Interviewer: What is the target, and where does the binder sit?

Designer: It is a phosphoesterase from a Syntrophomonadaceae bacterium. The site spans a helical stretch, neighboring strands and loops, with hydrophobic patches among polar and charged groups. Every structure and outcome here is computed, and none is measured.

Interviewer: The target sequence is MRIAVAGDSHGRIETVARSIQKVEPDYLFFTGDHYSDGKKLARWLDIEWCGVMGNCDFGRKGKQEQQVTLAGRTFYLVHGHQYGVKRSLNSLFYRGQELGVDVVLFGHTHVPLCEKVAGIWFINPGSASLPRLGGTGSYALIDLDENNITPRIIEL

The starting minibinder is MSPRERAREYRDRARERYKDSPDALAFAFLVVRVLVSQGLPLTPEDERRIDEVAEEIVERARRAQ

Modelled complex:
Amino acid sequence: MRIAVAGDSHGRIETVARSIQKVEPDYLFFTGDHYSDGKKLARWLDIEWCGVMGNCDFGRKGKQEQQVTLAGRTFYLVHGHQYGVKRSLNSLFYRGQELGVDVVLFGHTHVPLCEKVAGIWFINPGSASLPRLGGTGSYALIDLDENNITPRIIEL
Amino acid sequence: MSPRERAREYRDRARERYKDSPDALAFAFLVVRVLVSQGLPLTPEDERRIDEVAEEIVERARRAQ
């Protein structure tokens, strides 16, 4: 099973959509900002998806956080502003431990991160359109098989 | 001490302090990387917050043995 993770597109999805389409994922996680960009991206790719609202989203268009099981692996999805992820990962780490998930997916910082800590993958796809450190943007790709979770950051 | 020197000094201390716990070290470096990427200086309070979780990681691994 192949999963794409994207976020922080802020209304601009064309470049990331073309790149993700080439790798033919089965599922999309969208980390927010903007929630509607995730919906549009999933429609472009014609795949199932799960998204959350970011700090720039208004109204009640989506959920603030989600927990999903795919191929026997558990995922926690949140934009991350709720946990102050620009300054600390303490609260997000404790939340992941409390939930007992295999993967924590978050955004907000516009900086890609992919690190396994104490049995949990912490993955931020970065920004699809507005990378904090410059460059062309990014998304994440997660390959699941019987024995492994294999995540990586893809630069656009 | 500049923010860059403080971050390097903390990373050096973390390498020694957490040399036997790859997960604790990974957590500490991950947080420092986030702060640096956001253009934020590493403060003594940030160090305490990082070490609180990193030491919890060490303690949990010790109990599991």

How do they meet?

Designer: The binder ends at 65, so higher numbers belong to the target. Its second helix lies across L89, L113 and V117, and its third covers F93 and Y94. Each trial is compared with the template, the best design so far.

Interviewer: What does F27M+L40V do?

Designer: It is expected to reduce affinity sharply, and no reliable pose emerges. F27 lies against L89, N90, F93 and V117 in the template, while loop residue L40 touches R87. Losing the ring or shortening the loop side chain could be responsible.

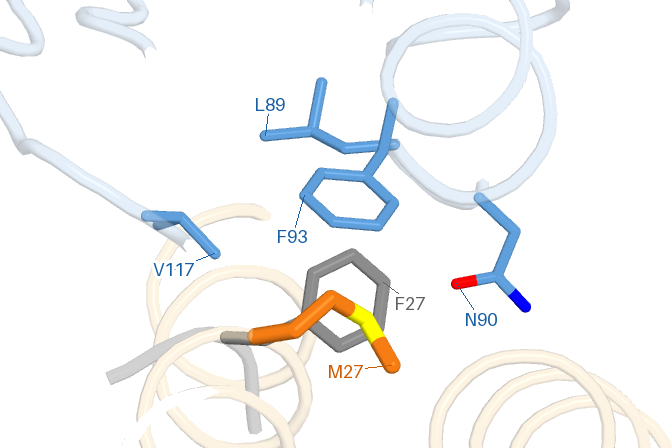
F27M beside target L89, N90, F93 and V117, with the old side chain gray, the new one orange and target residues blue. Only one of the repeated predictions is pictured each time, with dashes for its possible hydrogen bonds; a bond that most other predictions lack is treated as absent in the text.

Interviewer: And R33I+T43Q?

Designer: The calculation strongly disfavors it and cannot place the binder confidently. R33 had rested on L113, and T43 only grazed R87. Those modest contacts don't explain the result.

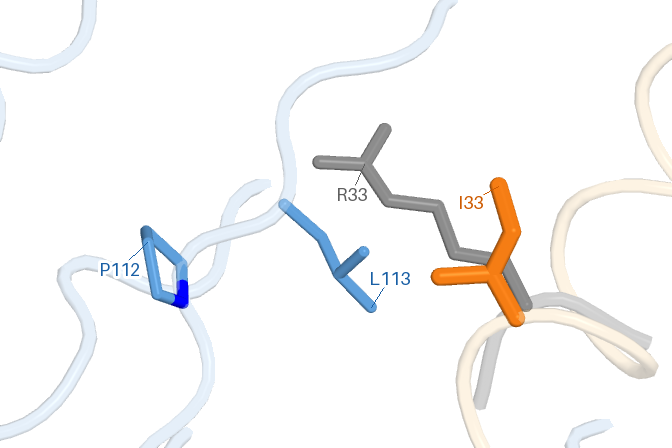
R33I near target P112 and L113.

Interviewer: What about V53L+R60H?

Designer: That is predicted to be very harmful, again without a dependable pose. V53 fits against N90, F93 and Y94, and R60 hydrogen-bonds to Q97. Leucine may fit differently, and histidine may fall short.

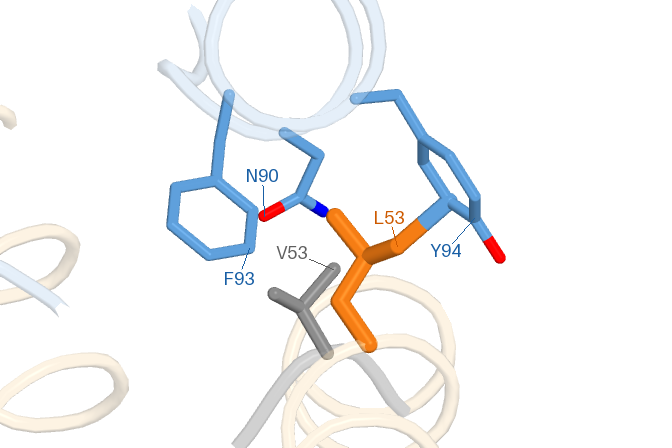
V53L with target N90, F93 and Y94.

Interviewer: How does D23R+D46W fare?

Designer: It is expected to reduce affinity greatly, leaving the pose uncertain. The swaps remove the acids that hydrogen-bond to the A118 backbone and form a salt bridge with R87. Either could matter.

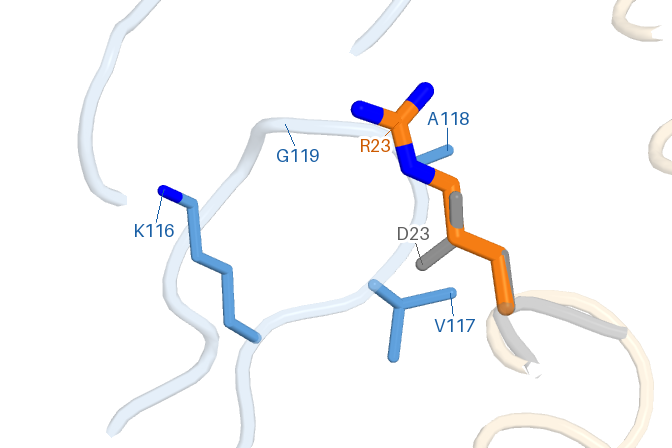
D23R, overlaid on the earlier pose, near target K116, V117 and A118.

Interviewer: Take A26R+V31N.

Designer: It is expected to enhance affinity greatly and becomes the template. Both sit in the second helix. A26 hardly reached the target, whereas arginine hydrogen-bonds to the K116 backbone and leans on V117. N31 trades valine's packing on L89 for a hydrogen bond to its backbone. Binder E56 also gains a bond to Y94. Satisfying exposed backbone groups plausibly helps, though neither swap can be credited alone.

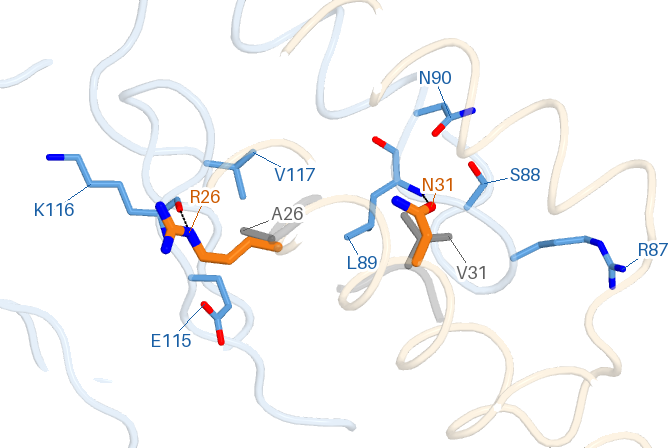
A26R+V31N with target L89, K116 and V117.

Interviewer: What happens with Q38Y+E56V?

Designer: It is strongly disfavored by the calculation. Y38 keeps glutamine's contacts with K86, T109 and R132, including the T109 backbone bond. V56 loses glutamate's bond and most of its packing with Y94. That is the visible loss, but tyrosine's bulk could also cost something.

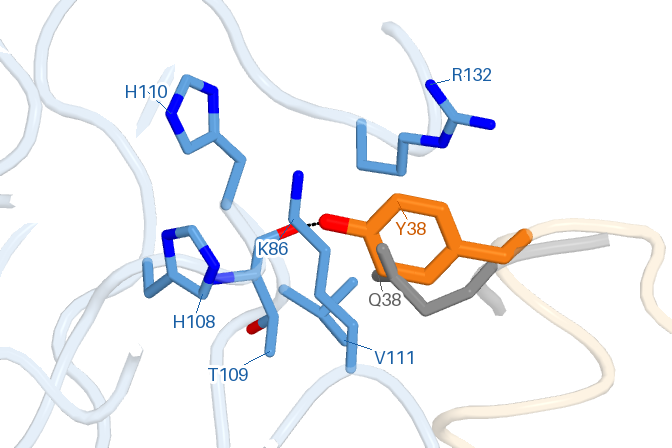
Q38Y among target K86, T109 and R132.

Interviewer: And R26H+V53M?

Designer: The pair is predicted to be harmful. H26 keeps the K116 backbone bond and adds one to E115, while M53 touches the same residues as valine. Binder Q38 shifts from T109 to the K86 backbone, but the contacts offer no clear cause.

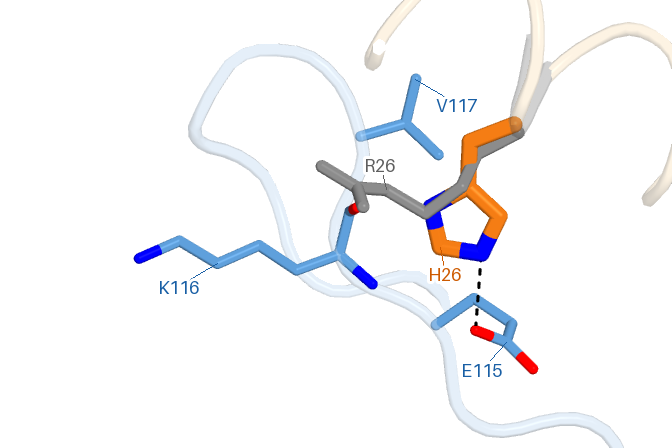
R26H beside target E115, K116 and V117.

Interviewer: What of F27H+S37W?

Designer: It is expected to reduce affinity substantially. H27 hydrogen-bonds to N90 but gives up packing on F93 and V117, a hydrophobic patch that probably suits phenylalanine better. W37 extends serine's V111 contact to L113, while neighboring Q38 loses its hold on T109, perhaps through crowding.

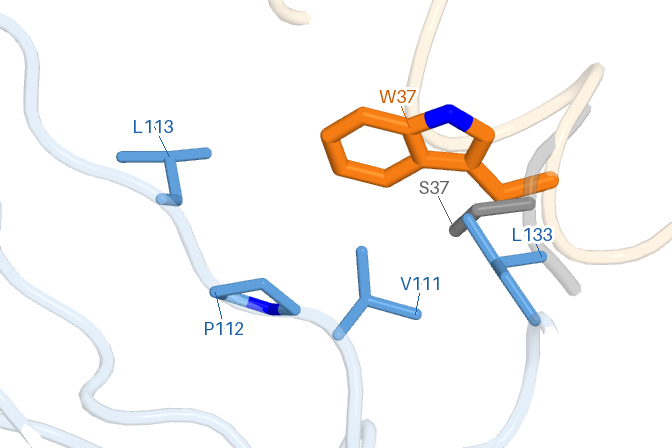
S37W near target V111 and L113.

Interviewer: How about R49K+I57F?

Designer: It is predicted to be harmless, with no gain, so the template stays. K49 keeps the bond to N90, which uses the binder's backbone. F57 reaches beyond F93 to V117 and A118, while Q38 loses T109.

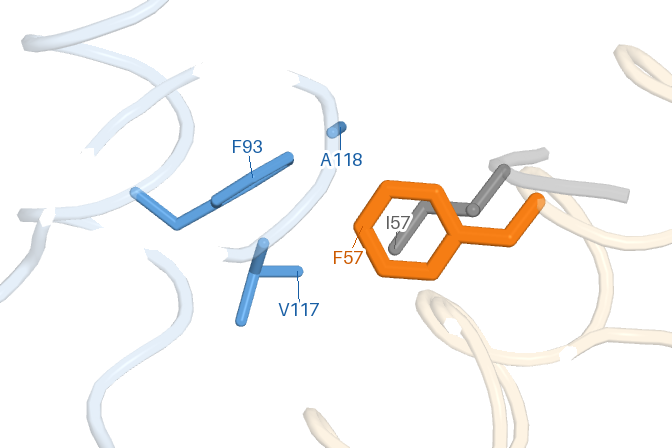
I57F with target F93, V117 and A118.

Interviewer: And Q38A+R49A?

Designer: The calculation disfavors it. A38 loses glutamine's packing and its T109 bond, leaving a backbone bond to R132. A49 scarcely meets N90. Both truncations thin the interface, so either may contribute.

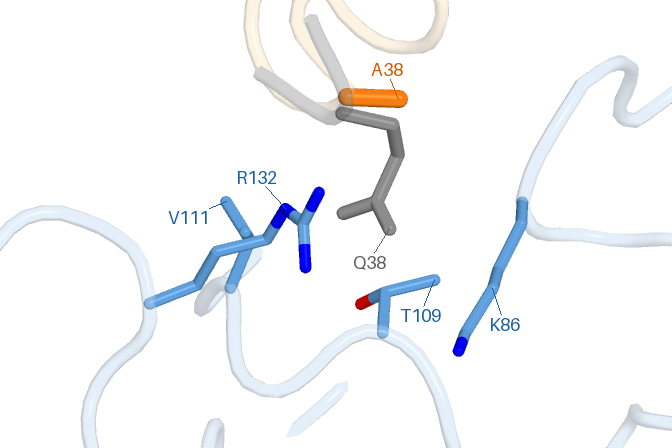
Q38A near target K86, T109 and R132.

Interviewer: What does I57F+R60N give?

Designer: Predicted affinity is about unchanged. F57 again adds V117 and A118, while N60 drops arginine's bond to Q97 and R26 loses its K116 bond. Gains and losses may cancel.

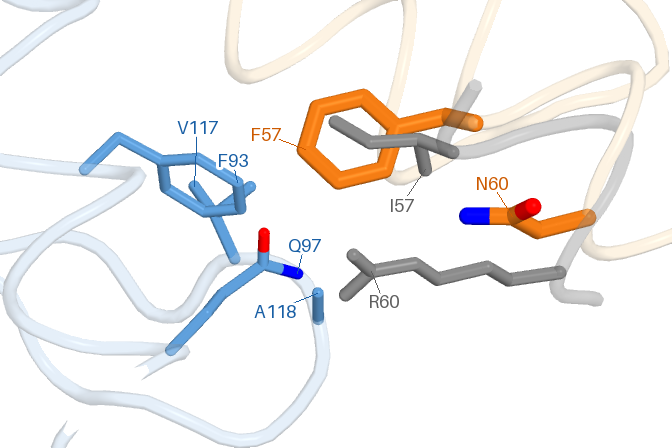
I57F+R60N with target F93, Q97, V117 and A118.

Interviewer: Take L30I+E56Y.

Designer: The calculation is indifferent to it. I30 touches L89, L113 and E115 just as leucine does. Y56 loses the Y94 hydrogen bond but lies against F93 and Y94. That bond looks dispensable, at least when aromatic packing replaces it.

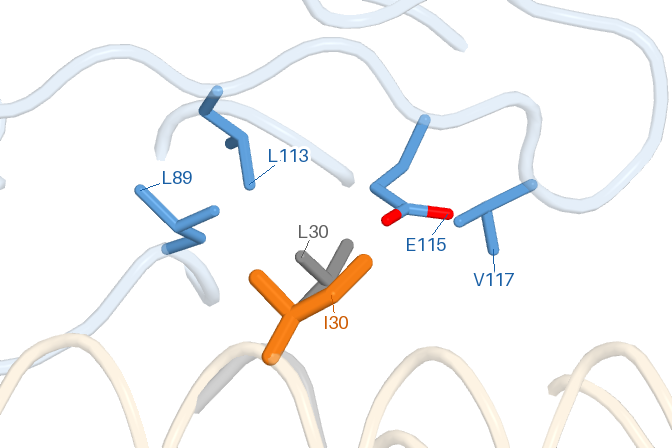
L30I beside target L89, L113 and E115.

Interviewer: What about L30M+V34M?

Designer: It is predicted to be helpful and becomes the template. M30 keeps L89 and E115, leaving L113 for V117 and F122. M34 retains valine's K86, R87 and L89 contacts and adds V85, S88, T109 and L113. Long, flexible side chains seem to fill this uneven surface better, though their separate shares are unknown. Q38 moves its bond from the backbone of T109 to that of K86.

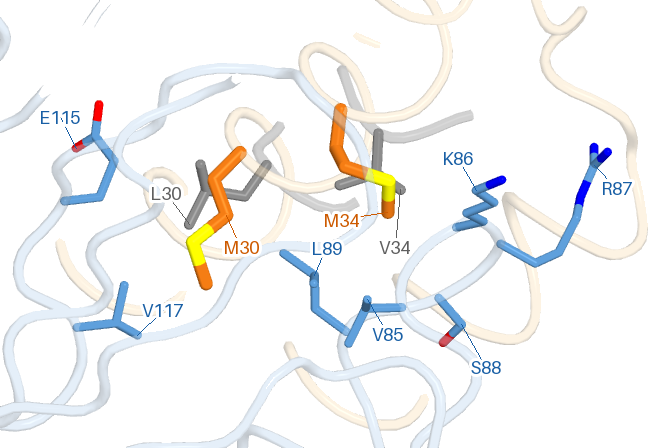
V34M+L30M with target V85, K86, L89, E115 and V117.

Interviewer: And R33K+D51F?

Designer: It is predicted to be very harmful, with no trustworthy pose. R33 had touched L113, and D51 had no lasting target contact. Phenylalanine might disturb the binder's third helix, but the contacts don't settle it.

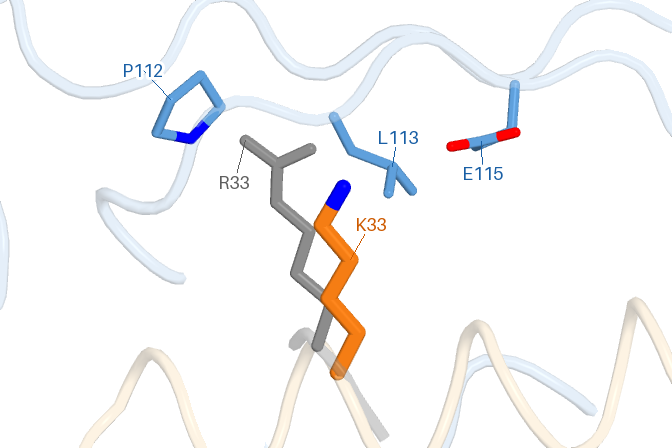
R33K near target P112, L113 and E115.

Interviewer: How does F27D+M34A fare?

Designer: The calculation strongly disfavors it and finds no convincing pose. Aspartate replaces the ring on F93 and V117 with a charge, and alanine removes methionine's broad reach around L89. Both plausibly undermine the central packing.

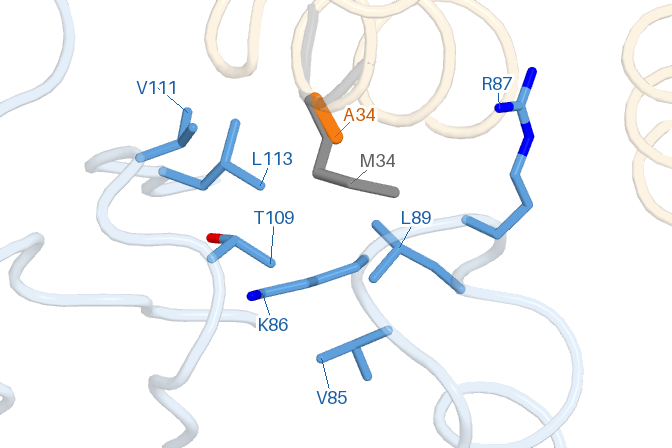
M34A, overlaid on the earlier pose, near target V85, K86, L89 and L113.

Interviewer: What happens with F29L+R33K?

Designer: It is predicted to be harmless, though no better. Neither residue at 29 steadily touches the target, and K33 exchanges L113 packing for a bond to the P112 backbone. Lysine is tolerated here, which points toward D51F in the earlier pairing.

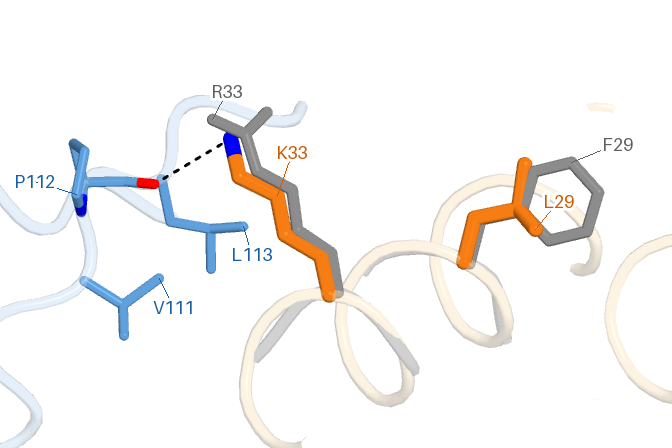
R33K+F29L with target V111, P112 and L113.

Interviewer: And M30I+D46Q?

Designer: It is expected to reduce affinity. I30 regains L113 but loses V117 and F122. Q46 forfeits the salt bridge with R87, and binder P41 loses its backbone bond to that arginine. Shorter reach, lost charge or both could explain it.

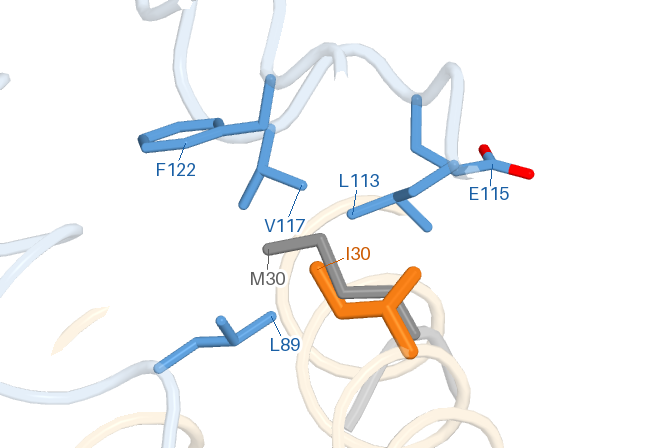
M30I among target L89, L113, V117 and F122.

Interviewer: What of L40Q+R60K?

Designer: It is neither favored nor disfavored by the calculation. L40 only skims the target, whereas glutamine hydrogen-bonds to R87 and the K86 backbone. P41 loses its R87 bond, possibly offsetting that. Position 60 stays marginal.

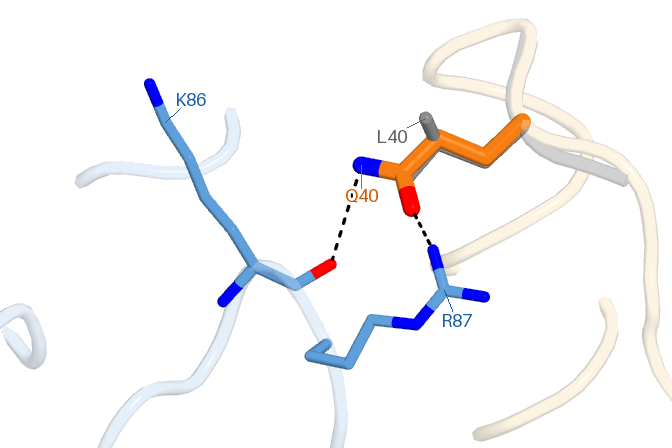
L40Q beside target K86 and R87.

Interviewer: And S37G+L40Q?

Designer: Affinity is expected to stay about level. Glycine gives up most of serine's V111 contact, which Q38 picks up. Q40 again bonds to R87 while P41 lets go.

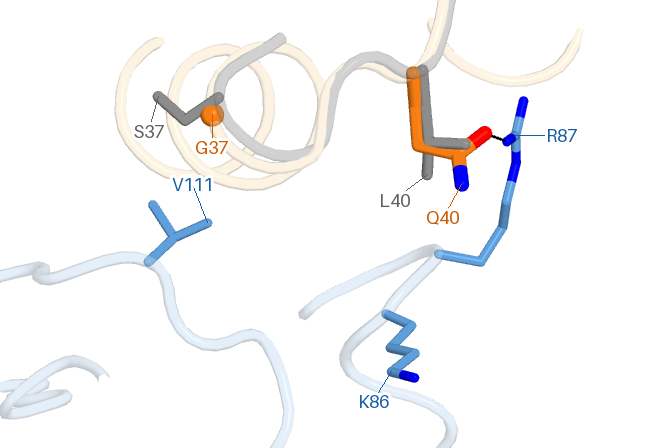
S37G+L40Q with target K86, R87 and V111.

Interviewer: Which design comes out best?

Designer: The one carrying A26R+L30M+V31N+V34M, which has a confidently modelled interface and is strongly favored over the start.

Its sequence is MSPRERAREYRDRARERYKDSPDALRFAFMNVRMLVSQGLPLTPEDERRIDEVAEEIVERARRAQ

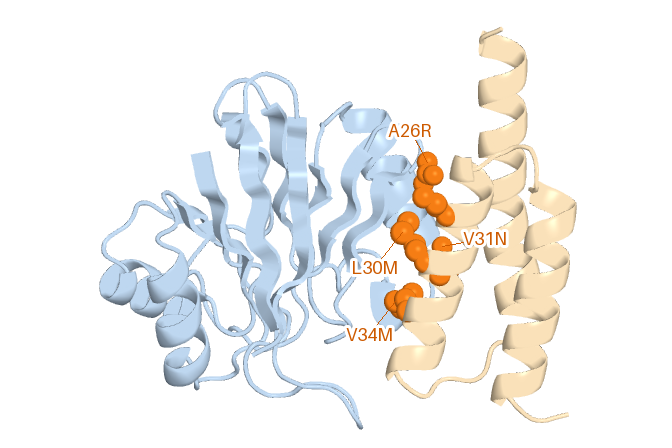
The final complex, with the target pale blue, the binder pale orange and side chains changed from the start as orange spheres.

Interviewer: So what does this target want from a binder?

Designer: The predictions favor a hydrophobic center on the second helix: phenylalanine at 27 against F93 and V117, and long, flexible methionines at 30 and 34 around L89. Around it they favor side chains that bond to target backbone, with R26 reaching K116, N31 reaching L89, D23 reaching A118 and Q38 reaching K86. On the third helix, they favor keeping an acid at 46 for R87 and compact valine at 53 against F93 and Y94.

Positions 40, 57 and 60 tolerate some change, though extra contacts there bring no predicted gain. The calculations argue against replacing F27, truncating 34 or 38, removing the charge at 46, or adding large rings at 37 or 51. Since the swaps come in pairs, each single-position preference remains an inference.